Substitutions in a minibinder designed against sarcosine oxidase subunit gamma

The starting design was a 69-residue helical minibinder, modelled with its second and third helices against sarcosine oxidase subunit gamma from Rhodobacterales.

Target sequence: MGNIKVNVVRKFKSDIEVKEHEDFGIISIRHKIKGSLSKKNLTDIIGSKLPKTNEILFLKKGCLAWMSNDEMWFIFSKSEPKKTINVLTNEIQMLNGLTVDISDSRIVFSLRGVLWRNVLAKGSPANLSDNSLKSGIIRRTRLGLVPVAIWCQDKENAFVICNRSVRDYVFNWLETASLRGSVPAFH

Starting design: MEELLEVLDELEEAIKKSKNKELIIPGKWSYKLLKTFIENYDEFKKDPFFEDDKKDLLERPRKRIKELQ

On binder helix 2, W29 lay among target K122, W173, A177 and S182 to P184, while L33 covered the target loop from G123 to P125. Binder F37, F44 and L57 also gathered around target P125. Binder E43 formed a salt bridge with target R142, as binder D47 and D53 did with target R139. All structures and effects on binding were computed, and none was measured. Each candidate was made from, and compared with, the best design so far, termed the reference.

1. N20→D altered a binder loop residue that had no persistent contact with the target. The substitution was predicted to be neutral for binding and was not kept. The aspartate likewise found no partner, which may explain why its charge was tolerated. Elsewhere, binder I25 lost contact with target V183, and binder K32 with target F186, at no evident cost.

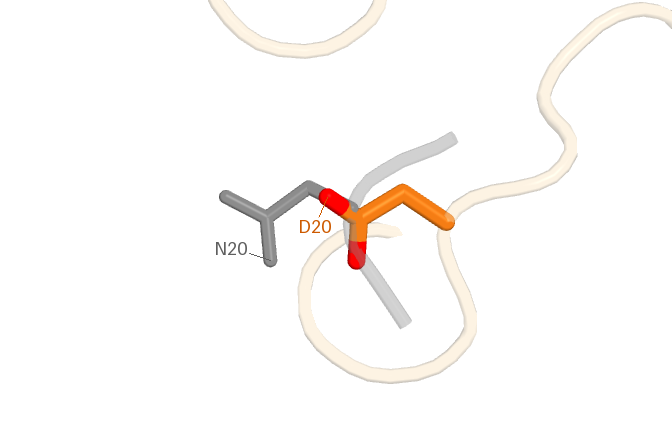
Binder N20→D, with the old side chain gray and the new one orange; target residues, blue in the close-ups, are too distant to be drawn here. Dashes in these pictures mark polar contacts in a single prediction; a bond that most other predictions lack is treated as absent in the text.

2. K32→R replaced a lysine of binder helix 2 that rested against target F186. In the prediction, this candidate performed on par with the reference, which stayed in place. The arginine also lay against F186, suggesting that one long, positively charged side chain could stand in for the other.

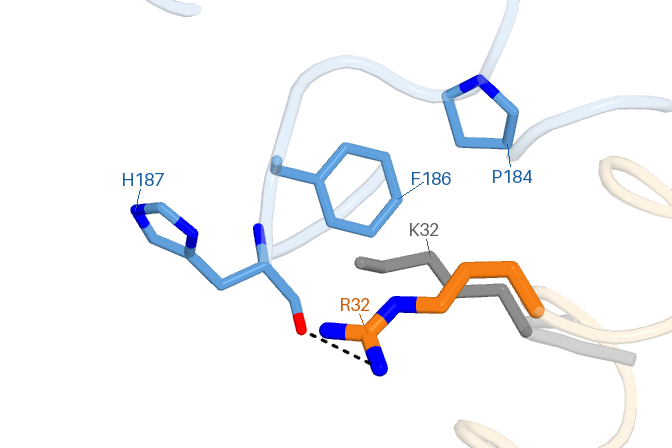
Binder K32→R with target P184, F186 and H187.

3. L33→A and L57→F were introduced together. Binder L33 had covered target G123, S124 and P125, and binder L57 had met P125 from helix 3. Carrying both, the modelled complex appeared far less stable than the reference, and the pair was discarded. The binder could not be placed reliably, so no new contacts were assigned. Alanine may have left a cavity, or phenylalanine may have crowded the loop, but this candidate could not separate the effects.

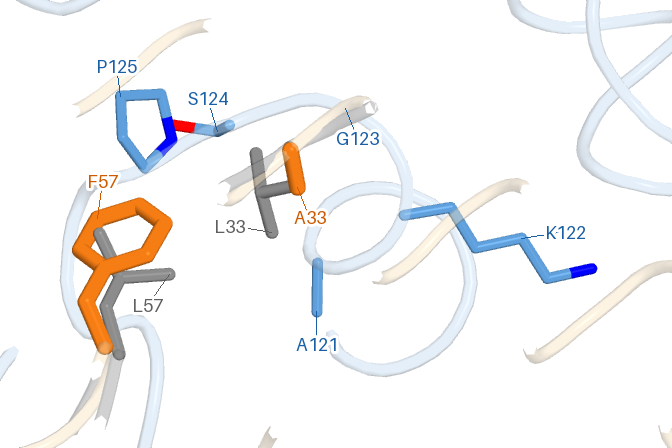
Binder L33→A and L57→F, overlaid on the reference pose, with target A121 to P125.

4. N40→S shortened a residue of binder helix 2 that was hydrogen-bonded to target R142. It amounted to a neutral change in predicted binding and was not retained. Serine made a hydrogen bond to the same arginine, so its hydroxyl probably served as well as the amide.

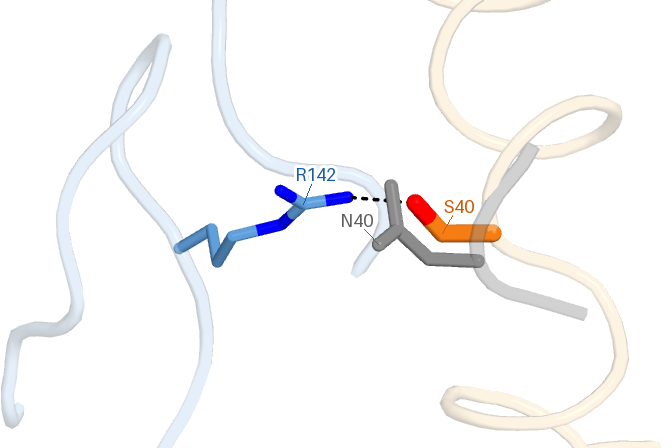
Binder N40→S with target R142.

5. F44→M and D53→M were combined. Binder F44 had lain against target P125 and R142, while binder D53 had touched target A126, bonded to the N127 backbone and formed a salt bridge with R139. Against the target, the candidate was predicted to perform far worse than the reference and was dropped. Its position on the target was uncertain. Loss of the aromatic ring, the negative charge or both could have been responsible.

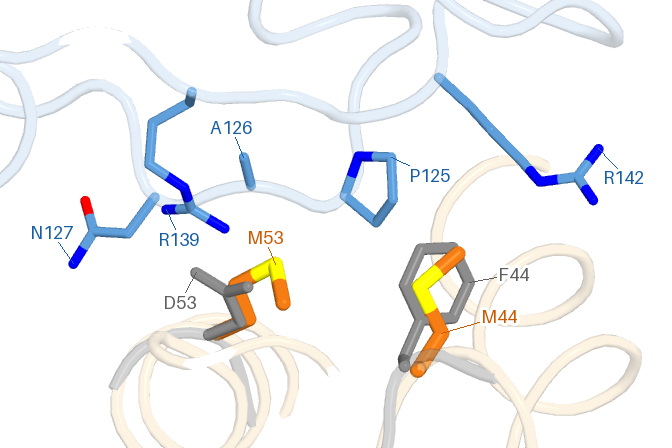
Binder F44→M and D53→M, overlaid on the reference pose, with target P125, A126, N127, R139 and R142.

6. D52→Q replaced an aspartate of binder helix 3 that was hydrogen-bonded to target N127 and S132. With this substitution, the computed complex appeared far more stable, and the candidate became the reference. The glutamine itself held no lasting contact, but the interface rearranged. Binder T36 and N40 came against target L145, and binder D47 took over from E43 in the salt bridge with target R142. Binder W29 and L33 lost their packing with target S182 and P125, respectively. Removing the aspartate's charge or hydrogen bonds may have let the binder settle into a better overall fit.

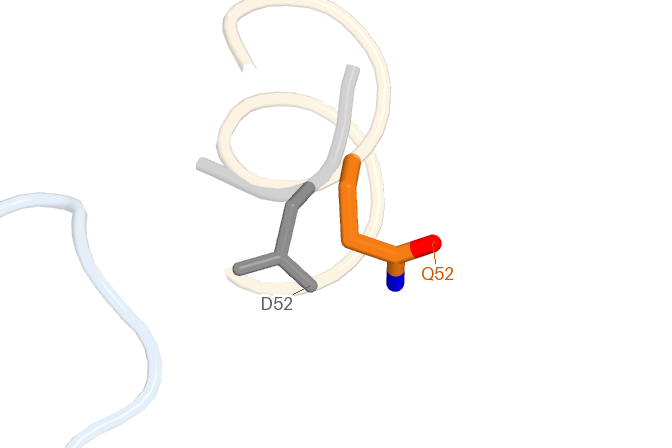
Binder D52→Q, with the earlier binder overlaid on the new pose and no target residue near enough to be drawn.

7. E51→D shortened a residue of binder helix 3 that did not steadily engage the target. The substitution was computed to be neutral for binding, and the reference stood. The aspartate also stayed clear of the target, so keeping the same charge there probably changed little.

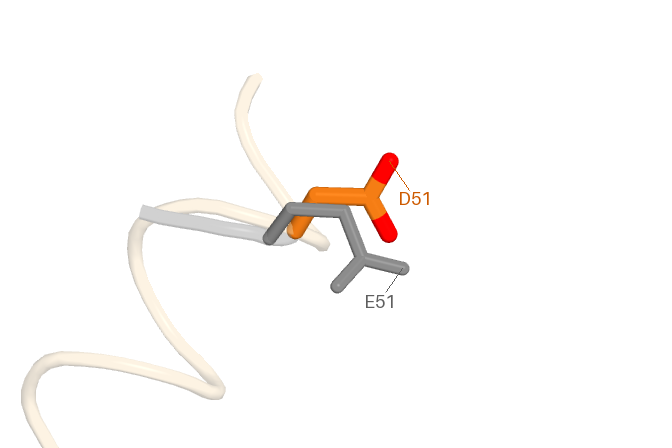
Binder E51→D, with no target residue near enough to be drawn.

8. K32→R was made again, now alongside Q52, where the binder lysine touched target P184 and F186. The candidate was predicted to perform about as well as the reference and was not adopted. Arginine kept the P184 contact and gave up F186 for a hydrogen bond to the backbone of target H187, while binder W29 again lay against target S182. The gains and the loss apparently balanced.

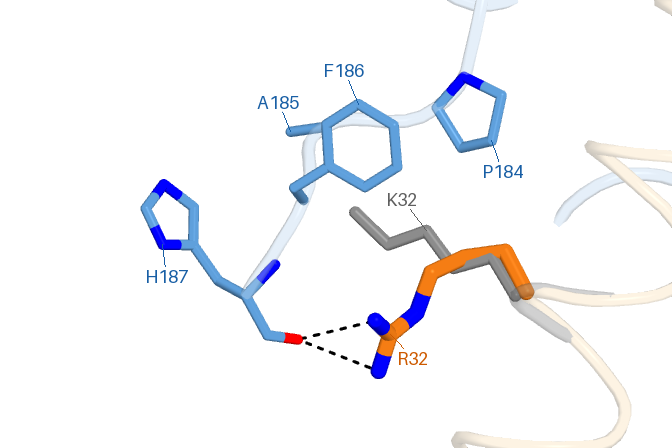
Binder K32→R with target P184, A185, F186 and H187.

9. L57→F was made alone, at a binder leucine that only grazed target P125 in the reference. Carrying it, the modelled complex appeared far less stable, and leucine was kept. No dependable binding pose emerged. The light contact evidently did not mean there was spare room: a larger, rigid ring may have collided with the target loop or disturbed the binder's own helices. This substitution could by itself account for the outcome of candidate 3.

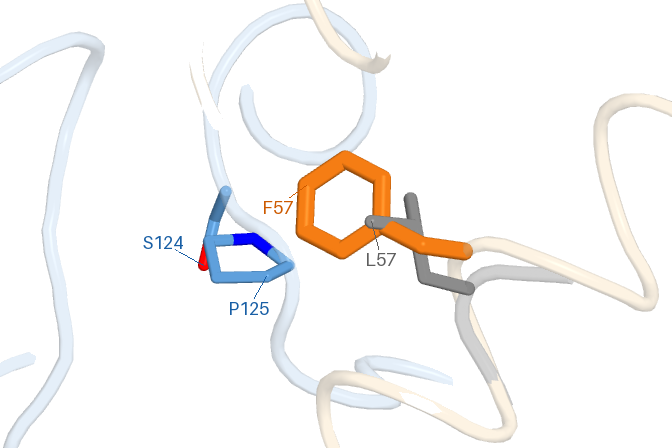
Binder L57→F, overlaid on the reference pose, with target S124 and P125.

10. K32→F put an aromatic ring in place of the binder lysine lying on target P184 and F186. It was a predicted upgrade to binding and joined Q52 in the new reference. Phenylalanine touched the same residues, and its flat, nonpolar face probably suited the proline and phenyl rings better than a flexible, charged chain had. Binder W29 and L33 recovered their packing with target S182 and P125. Binder F44 moved from target P125 to L145, which binder T36 and N40 released.

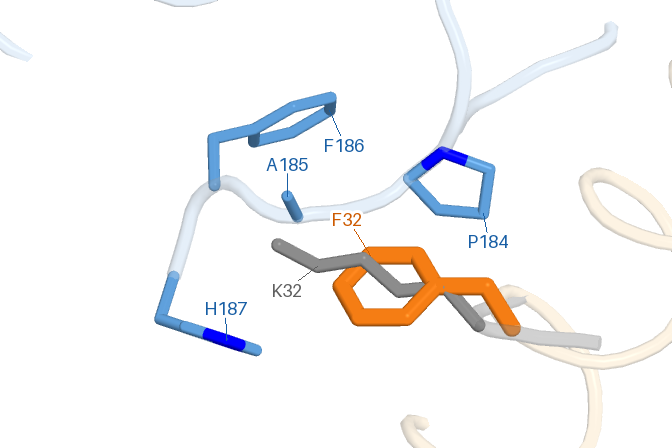
Binder K32→F with target P184, A185, F186 and H187.

11. F32→L exchanged that binder ring, which contacted target P184 and F186, for a smaller aliphatic group. Against the target, the candidate was predicted to perform worse than the reference, so F32 remained. Leucine reached only P184. Binder W29 lost its packing with target S182, as did binder F49 with target R140, and the rearrangement around target L145 was reversed. Hydrophobicity alone therefore seemed insufficient, and the size or shape of the ring probably mattered.

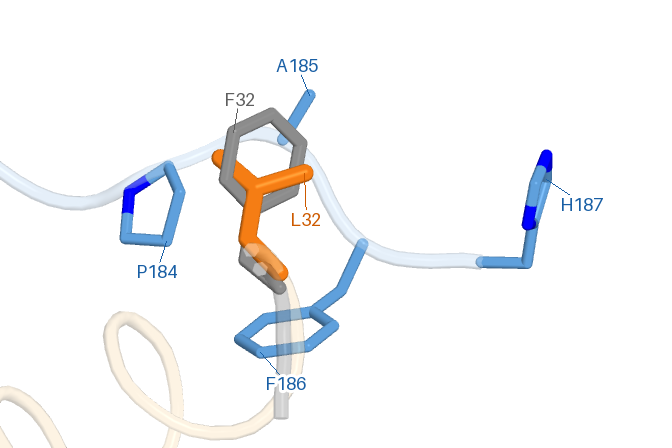
Binder F32→L with target P184, A185, F186 and H187.

12. L33→A was paired with P61→M. Binder L33 had covered target G123 to P125, whereas binder P61, in helix 3, had no regular target contact. With both substitutions, the computed complex appeared far less stable than the reference, and neither was kept. Alanine merely brushed target K122, and methionine found no partner. Binder F49 left target T141 and R142 and met W66, and binder Q52 lost a contact it had by then made with target R139. Uncovering the loop was a plausible cause, although L33→A was never tested alone and replacing a proline could have reshaped helix 3.

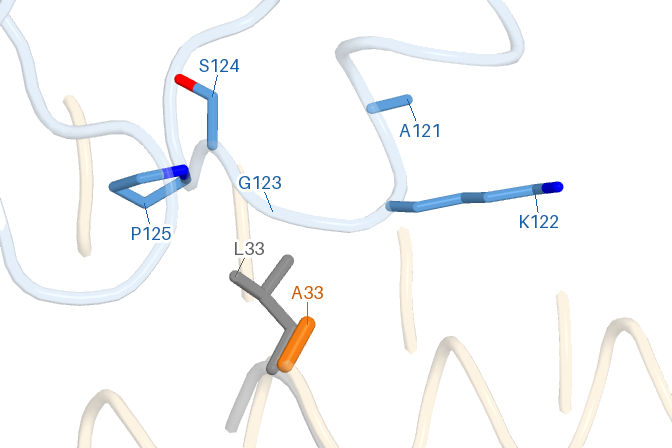
Binder L33→A with target A121 to P125.

13. R60→K replaced an arginine of binder helix 3 that was hydrogen-bonded to the backbone of target A121, S124 and A126. The change was neutral for predicted binding, and arginine stayed. Lysine preserved the bonds to S124 and A126 but lost A121. A long, positively charged donor to the loop's carbonyls seemed to be enough.

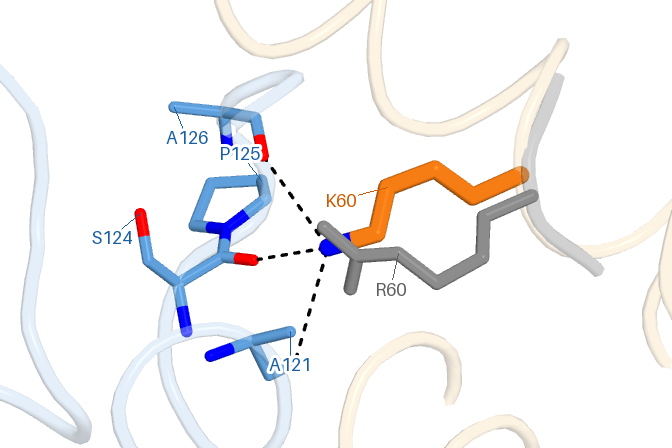
Binder R60→K with target A121, S124, P125 and A126.

14. D53→Q removed the charge from a binder residue that lay against target P125, bonded to T141 and formed a salt bridge with R139. The candidate was predicted to perform far worse than the reference and was set aside. Its placement was too uncertain for contacts to be read. Glutamine is longer than aspartate and cannot form a salt bridge, so the site probably depended on a short, acidic side chain. That reading also fitted the methionine in candidate 5.

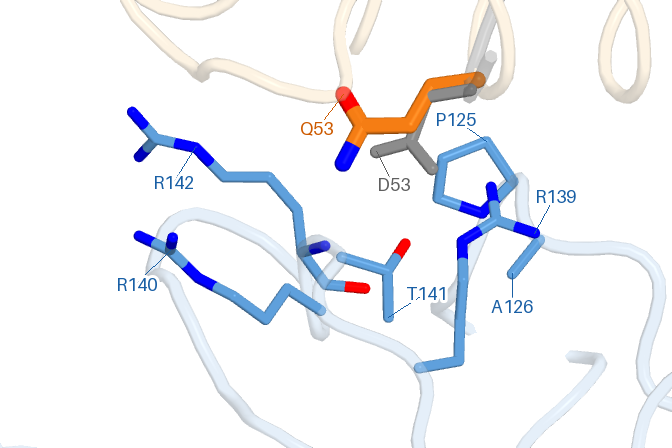
Binder D53→Q, overlaid on the reference pose, with target P125, A126 and R139 to R142.

15. E12→F and K16→R were made together in binder helix 1, where neither original residue had a sustained target contact. Carrying the pair, the modelled complex appeared more stable, and the candidate became the reference. Neither new side chain engaged the target, although binder D53 gained a hydrogen bond to the backbone of target R142. An indirect effect through the binder's fold was possible, but the contacts did not establish a cause, and neither substitution could be credited alone.

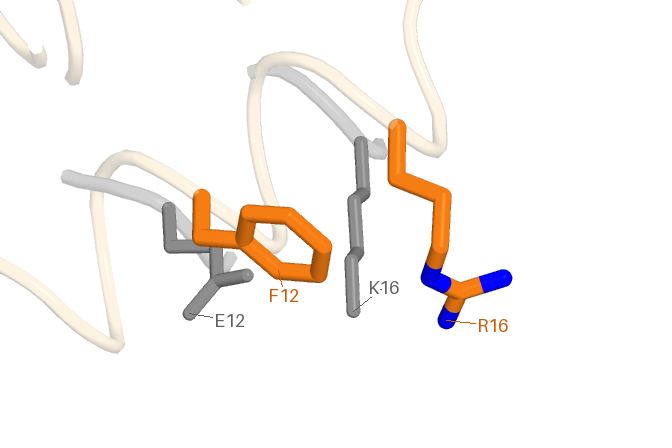
Binder E12→F and K16→R, with no target residue near enough to be drawn.

The best design overall was candidate 15, which carried E12→F, K16→R, K32→F and D52→Q. Its interface was modelled with confidence, and its predicted binding was far better than that of the starting design.

Final design: MEELLEVLDELFEAIRKSKNKELIIPGKWSYFLLKTFIENYDEFKKDPFFEQDKKDLLERPRKRIKELQ

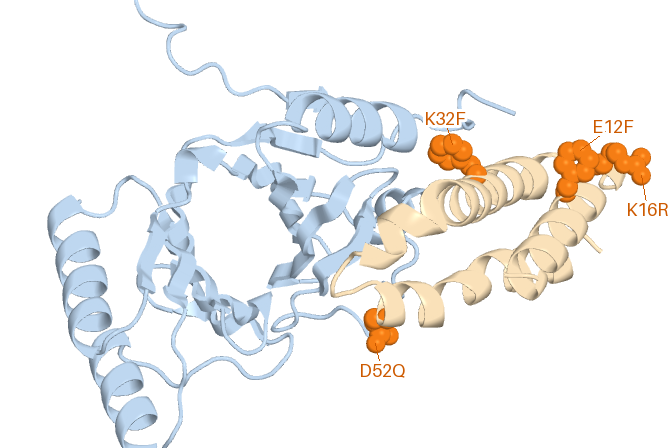
The whole final complex, with the target pale blue, the binder pale orange and the side chains that differ from the start as orange spheres.

Taken together, the predictions favored a binder that surrounded the target loop at P125 with closely fitting nonpolar side chains, supplied by L33, F37 and L57. Binder I25 and W29, which were never varied, covered the target surface around V183, and beside them phenylalanine was preferred to lysine or leucine at position 32, against target P184. On the polar side, the predictions favored aspartate at binder position 53, facing target R139 and T141. Binder D47 and D56 paired with target R142 and R139, while binder F44 and F49 lay along R142. Either arginine or lysine served at binder position 60 to bond with the loop backbone. Glutamine was preferred to aspartate at position 52, and F12 with R16 was favored as a pair. The predictions argued against a bulky ring at binder position 57 and loss of the acid at 53. Less certainly, because these changes were tested only in pairs, they also argued against shrinking L33 or replacing F44.